The target is a type II toxin-antitoxin system RelE/ParE family toxin from Bacteroidia.

Target sequence: MSGFVLKEIEEIKGSKYDFYKLEIDGNCAFDEFENKICSNKQHLSEFTTLLSYAQHYANGERIPDKKLKPIYLKIKDVSTFEFRSKHLRIYFFCTSSNPDRIIALCGYKNRQKSDISSLTSIVKRYLID

Starting nanobody, numbered sequentially along the chain: QVQLQESGGGLVQAGESLRLSCAASGGVSRINAMGWFRQAPGKEREFVASILVNDGFEYAMDFVKGRFTISRDNSKNTLYLQMNSLKPEDTAVYYCAATGDSDDDDPGEEEFYWGQGTQVTVSS

The predicted pose of the binder on its target:
């Protein structure tokens, strides 16, 4: 799959893990969501807080269970997670062979069922690449 | 209630530096985040950078990364923006902003407290 690119997120650098954002065929869900939040300012402080959770996680610090939860996708050798705020979700995954964390999707809580379906498709396609 | 007072704007040459300050007063215990926005002539106000009050996490837009540094003096409730390598396109009114509460019981915009703005003009 030639259209998948991992890009660094410089604000989220840690001693234990690195986070990457996923670009698919020139489109990056993280960048699109970031632009939406920053343009209309709605939930900007929540988004910034989720990025701070990612920074703490990348340093190996513990995140409270209500702010970071695993997601069960029926996909072998993949661990999938969500950072959580009142209205927002950031979804990321890692594989058993690579400790790096890949942010594949961001969204609103009220779209979570649809977003998890999209996330499943993205992860499956990434593993074939 | 929360009041924000900017200072430090002015006229500078391209490539020079400028430091903006924003003093916060009145109800500051409820501020969760502070940040800078800017508005160039004929354009909408745009987000520049923010900092979380409690843990100091900094977040900046790509167009200023490596050139602008946001910081906060906890003892003085003062926000700073160090602007280096200034370009004519950085010319704008710069606004200090603060958000007072991230706990939204109702759907809607975050409440923002705004300063009056400070003019930054960068000549070529």
């Amino acid at each position: 799959m030639s259209g998948f690119v991992l890009k660094e997120i410089e604000e989220i650098k840690g001693s234990k893990y690195d986070f990457y954002k996923l670009e698919i065929d020139g489109n990056c869900a993280f960048d699109e969501f970031e632009n939406k939040i920053c343009s209309n300012k709605q939930h900007l402080s929540e988004f910034t807080t989720l990025l701070s959770y990612a920074q703490h996680y990348a340093n190996g610090e513990r995140i409270p269970d209500k702010k970071l939860k695993p997601i069960y996708l029926k996909i072998k050798d993949v661990s999938t997670f969500e950072f959580r705020s009142k209205h927002l979700r950031i979804y990321f995954f890692c594989t058993s062979s690579n400790p790096d964390r890949i942010i594949a999707l961001c969204g609103y809580k009220n779209r979570q069922k649809s977003d998890i379906s999209s996330l499943t498709s993205i992860v499956k396609r990434y593993l074939i690449d | 209630q929360v009041q924000l007072q900017e200072s430090g704007g002015g006229l500078v040459q391209a490539g020079e530096s400028l430091r903006l300050s924003c003093a916060a007063s009145g109800g500051v215990s409820r501020i969760n985040a502070m940040g800078w926005f800017r508005q160039a002539p004929g354009k909408e106000r745009e987000f520049v950078a923010s900092i979380l009050v409690n843990d100091g996490f900094e977040y900046a837009m790509d167009f200023v990364k490596g050139r602008f540094t946001i910081s906060r003096d906890n003892s003085k409730n003062t926000l700073y923006l160090q602007m280096n390598s200034l370009k004519p396109e950085d010319t704008a009114v710069y606004y200090c902003a603060a958000t007072g509460d991230s706990d939204d019981d109702d759907p809607g915009e975050e409440e923002f407290y705004w300063g009056q703005g400070t003019q930054v003009t960068v000549s070529s």

All structures and binding effects described here are inferred by computation, not observed.

What happens when the nanobody takes Leu52Ile and Tyr59Arg in CDR2, with Thr99Pro in CDR3?

Result: The candidate ranks far lower, with no reliable pose. In the baseline, Leu52 rests against target Thr48 and Thr49, while Tyr59 lies across target Glu11, Glu34, Cys38, Phe47 and Leu51 and hydrogen-bonds to Glu34. Arginine may suit the acids but not their nonpolar neighbours, though any of the swaps could be responsible.

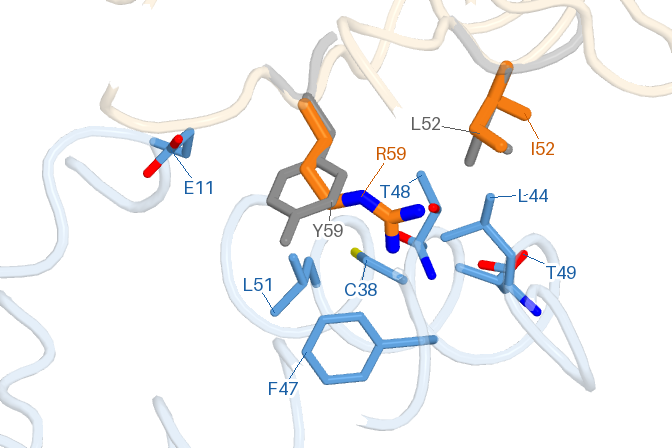
Tyr59Arg and Leu52Ile laid onto the baseline pose near target Glu11, Thr48 and Leu51, with old side chains gray, new ones orange and target residues blue. Only one of the repeated predictions is pictured each time, with dashes for its possible hydrogen bonds; the discussion ignores those that don't recur across predictions.

How do Val28Thr and Asn32Tyr in CDR1 fare alongside Asp103Glu in CDR3?

Result: The modelled interaction gets stronger, and this becomes the baseline. Asn32 had no lasting contact, whereas the larger tyrosine reaches target Ser45, as binder Thr99 now does. That packing may explain the gain, since neither Thr28 nor Glu103 holds a contact, but it is not tested alone.

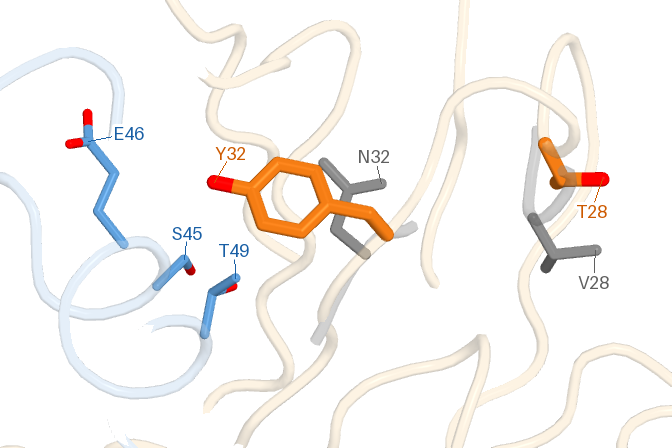
Asn32Tyr and Val28Thr, with target Ser45, Glu46 and Thr49.

What about Tyr59Asn together with Asp104Ala in CDR3?

Result: Predicted binding is far worse, and no dependable pose emerges. Asp104 had no stable contact to lose, so suspicion falls on position 59, where asparagine is probably too short to cover the tyrosine's patch.

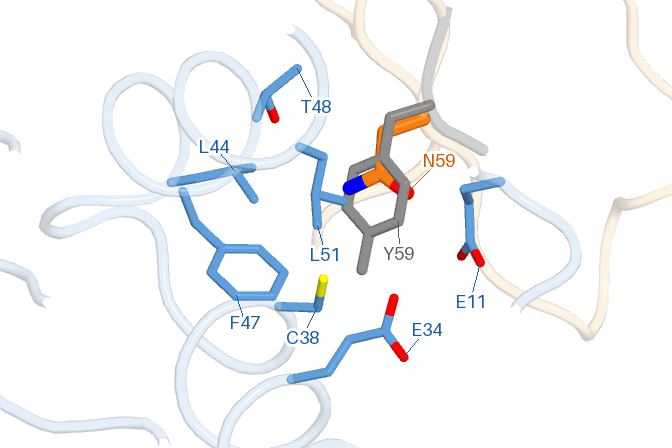
Tyr59Asn near target Glu11, Glu34 and Leu51.

Where do Leu52Glu, Thr99Ile and the CDR3 swap Ser102Asp leave the design?

Result: It scores below the baseline. Glu52 hydrogen-bonds to target Thr48 and Thr49, but Ile99 gives up threonine's bond to target Ser45, and binder Asp55 trades target His56 for Ser52. Asp102 finds no steady partner. The new bonds may not repay the cost of partly burying a charge.

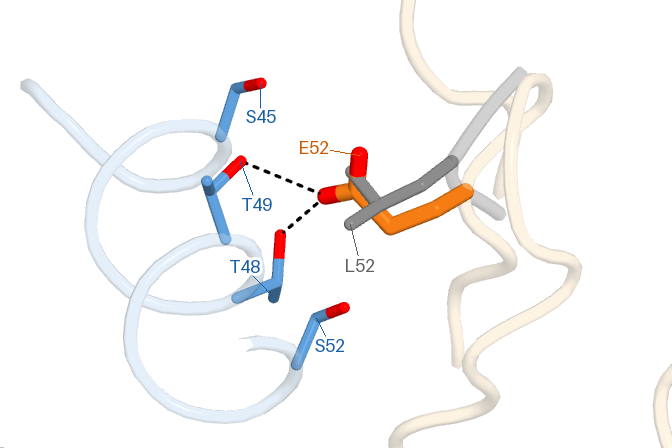
Leu52Glu beside target Thr48, Thr49 and Ser52.

Suppose CDR1 takes Arg30Lys while CDR3 takes Ser102Glu and Asp105Leu?

Result: These swaps are expected to enhance affinity, and all are kept. None of the old residues held a contact, and neither does Lys30. Glu102 hydrogen-bonds to target His43 and lies against target Glu46 despite their like charges, while the Leu105 backbone bonds to target Lys86. Binder Glu103 gains a salt bridge to target Lys67, and Tyr32 moves from target Ser45 to bond with Thr49. A better-seated CDR3 is a plausible cause.

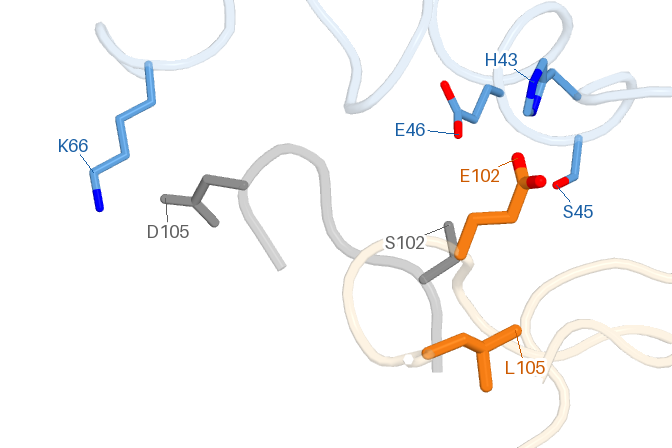
Ser102Glu and Asp105Leu, with target His43, Ser45, Glu46 and Lys66.

What does Ala33Phe in CDR1 do by itself?

Result: The candidate ranks higher and becomes the baseline. Alanine only grazed target Ser45, but phenylalanine covers both Ser45 and Leu44, and binder Phe112 joins it on Leu44. Filling this space with a nonpolar ring apparently outweighs losses elsewhere, including the bond from Glu102 to target His43.

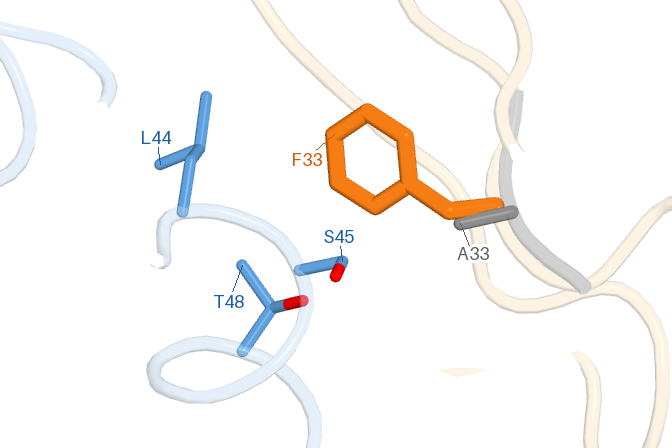
Ala33Phe beside target Leu44, Ser45 and Thr48.

How does the design respond to Asp55Glu in CDR2 with Glu102Gly?

Result: The modelled interaction gets much weaker. Glu55 keeps the bond to target His56 and adds one to target Ser52, but glycine gives up most of the contact with target Glu46. The pose shifts, parting binder Tyr59 from target Thr48 and Phe112 from target Leu44. The longer acid or the more flexible loop could be the cause.

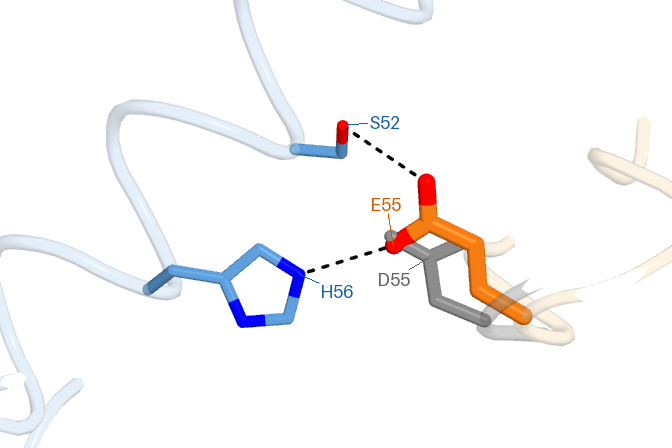
Asp55Glu with target Ser52 and His56.

And Phe57Tyr and Glu58Asp in CDR2, combined with Glu102Tyr?

Result: This scores far below the baseline and cannot be placed with confidence. Phe57 lay against target Leu51, Ser52 and Gln55, where an added hydroxyl may fit poorly. Glu58 only brushed target Glu11, but Glu102 is replaced too, so the cause stays open.

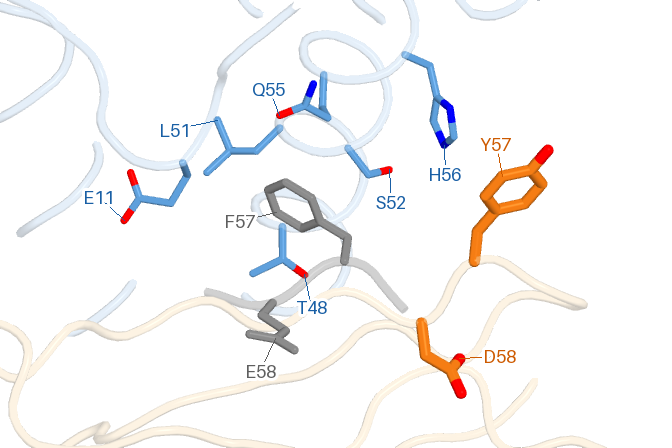
Phe57Tyr and Glu58Asp laid onto the baseline pose near target Glu11, Leu51, Ser52 and Gln55.

What if the only swap is Phe57Gly?

Result: The candidate is predicted to bind far worse, with no trustworthy pose. Glycine removes the ring from the target helix at Leu51, Ser52 and Gln55 and also loosens the backbone. This isolated swap suggests that Phe57 is an anchor.

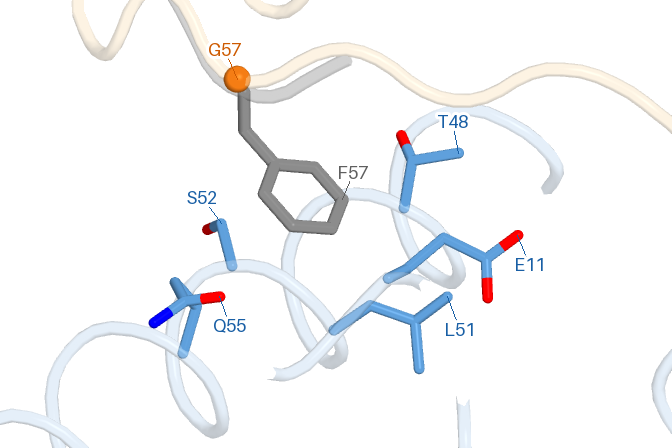
Phe57Gly laid onto the baseline pose beside target Leu51, Ser52 and Gln55.

What follows from Tyr32Gln, Phe57Gln and the CDR3 swap Pro107Ser?

Result: The design ranks much lower, and its placement is uncertain. Tyr32 had bonded to target Thr49, and Pro107 had only skimmed target Lys86 and His87. Glutamine lacks the flat nonpolar face of Phe57, a likely contributor, though the other swaps may matter.

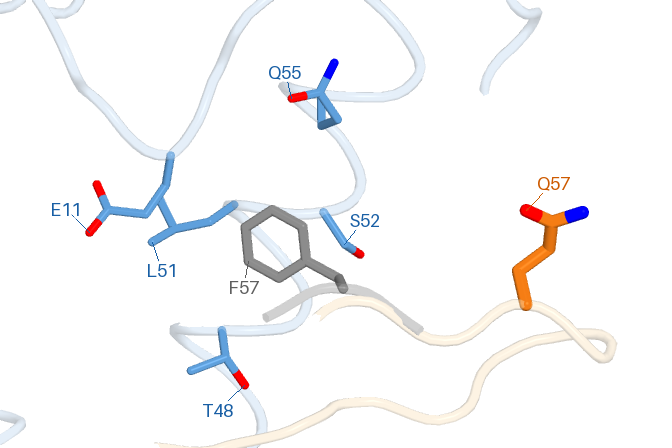
Phe57Gln laid onto the baseline pose near target Leu51, Ser52 and Gln55.

How about Tyr32Trp, Asp55Ser and, in CDR3, Glu110Leu?

Result: The combination is expected to reduce affinity. Trp32 touches target Ser45 in place of the bond to Thr49, and Ser55 hardly reaches target His56. Leucine cannot reproduce Glu110's hydrogen bonds to target Ser45 and the backbone of His43 and Leu44. Each swap sheds polar contacts, so the cost may be shared.

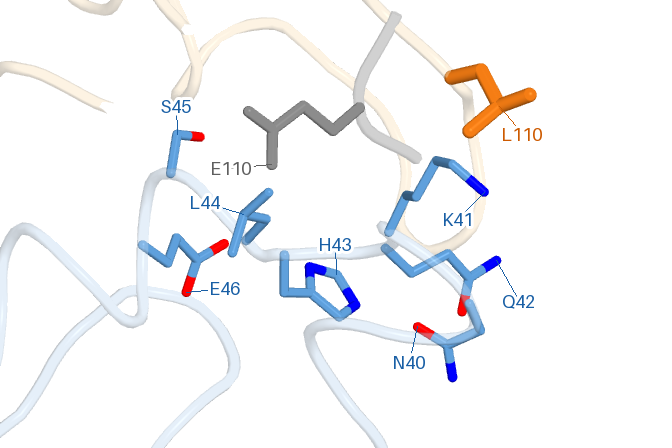
Glu110Leu near target His43, Leu44 and Ser45.

What comes of pairing Phe33Arg with Glu102Asn?

Result: Predicted binding is much worse, and no convincing pose is found. Arginine would bring a charge to the spot where the ring covered target Leu44, and asparagine has less reach than the glutamate that met target Glu46. Their effects cannot be separated.

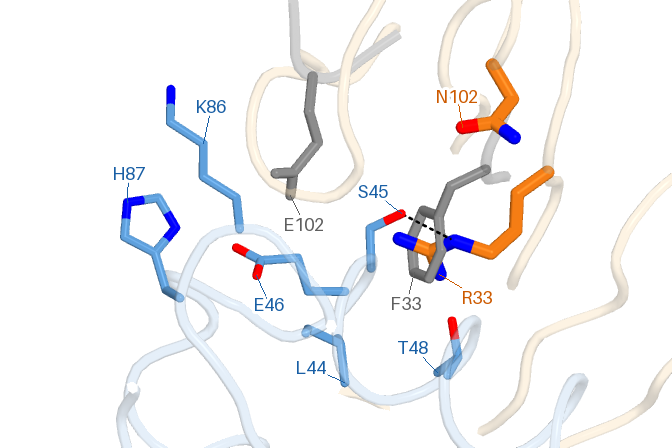
Phe33Arg and Glu102Asn, with target Leu44, Ser45, Glu46 and Lys86.

What do Asp106Glu and Gly108Glu do in CDR3?

Result: The candidate scores above the baseline and replaces it. Neither new glutamate holds a target contact, and Gly108 had only brushed target His43 and His87. However, binder Glu102 now lies against His43 and bonds to both it and target Ser45. The benefit may be indirect, through the shape of the loop.

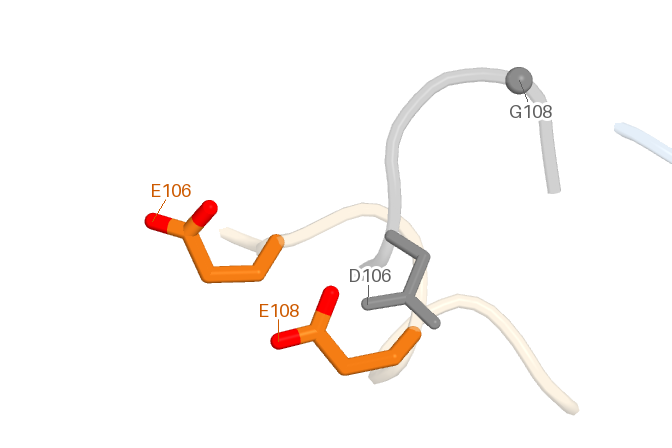
Gly108Glu and Asp106Glu, with the old binder laid onto the new pose and no target residue close enough to draw.

How does Leu52Asn fare alone?

Result: The modelled interaction gets weaker. Leucine sat against target Thr48 and Thr49, whereas asparagine only grazes Thr49 and Ser52. Binder Tyr32 moves its bond from target Thr49 to Ser45, and Glu102 loses target His43. As with glutamate here, a polar group seems a poor substitute for leucine's fit against the threonines.

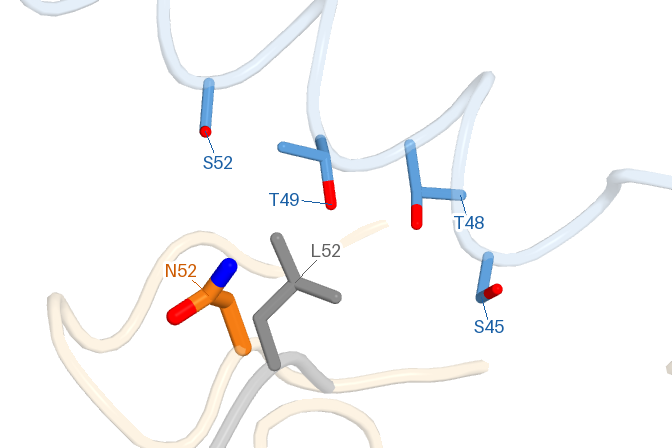
Leu52Asn beside target Thr48, Thr49 and Ser52.

What happens with Phe57Val, Tyr59Gln and Leu105Trp?

Result: This candidate ranks far lower and has no credible pose. Both CDR2 rings that met target Leu51 are gone, probably leaving too little surface against the helix. Leu105 bonded to target Lys86 through its backbone, and tryptophan's effect is unknown.

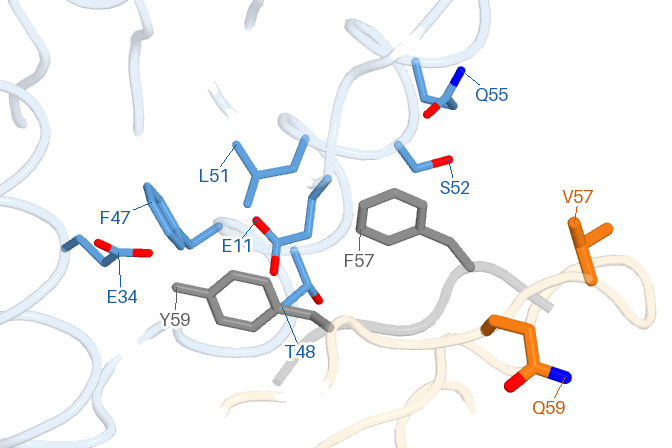
Tyr59Gln and Phe57Val laid onto the baseline pose near target Glu34, Leu51 and Gln55.

And Tyr59Ser on its own?

Result: It is predicted to bind far worse. The tyrosine's contacts with target Glu11, Glu34, Thr48 and Leu51 disappear, and in a different pose serine merely brushes target His56. A hydroxyl seems insufficient without the ring that positions it.

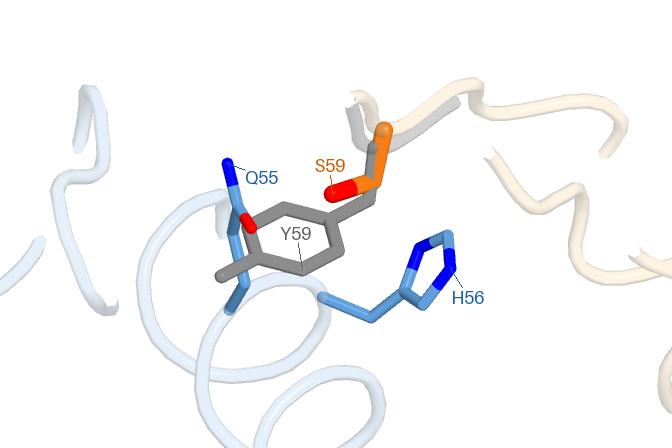
Tyr59Ser with target Gln55 and His56, the old binder laid onto the new pose.

The best design carries Val28Thr, Arg30Lys, Asn32Tyr, Ala33Phe, Ser102Glu, Asp103Glu, Asp105Leu, Asp106Glu and Gly108Glu. It ranks far above the start, with a confidently modelled interface.

Final sequence: QVQLQESGGGLVQAGESLRLSCAASGGTSKIYFMGWFRQAPGKEREFVASILVNDGFEYAMDFVKGRFTISRDNSKNTLYLQMNSLKPEDTAVYYCAATGDEEDLEPEEEEFYWGQGTQVTVSS

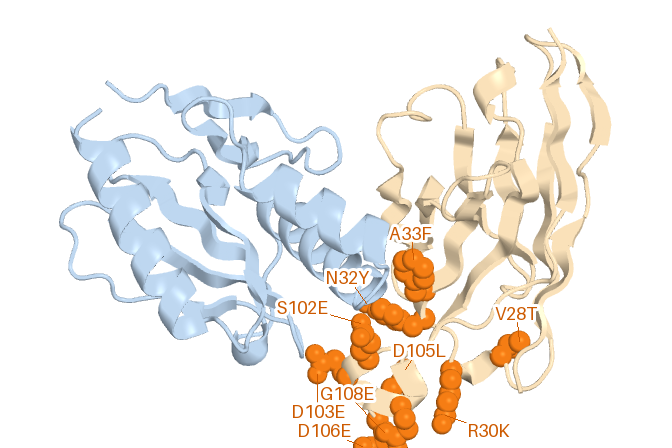
The final complex, target pale blue and binder pale orange, with side chains that differ from the start as orange spheres.

What, then, does this target want? The predictions favor a core of binder rings and nonpolar side chains: Phe33 on target Leu44, Leu52 on Thr48 and Thr49, Phe57 on Leu51, Ser52 and Gln55, and Tyr59 on Leu51 with a bond to Glu34. The unvaried framework adds aromatic packing around target Cys38, Lys41 and Leu44, and a salt bridge from Lys65 to target Glu11.

Around that core they favor polar partners, though these were only changed in combination: Tyr32 for target Thr49, Asp55 for Ser52 and His56, Glu102 for His43 and Ser45, Glu103 for Lys67, and Glu110 for Lys86. They argue against removing the rings at binder positions 57 and 59, making position 52 polar, or assuming that an extra hydrogen bond will make up for disturbed packing.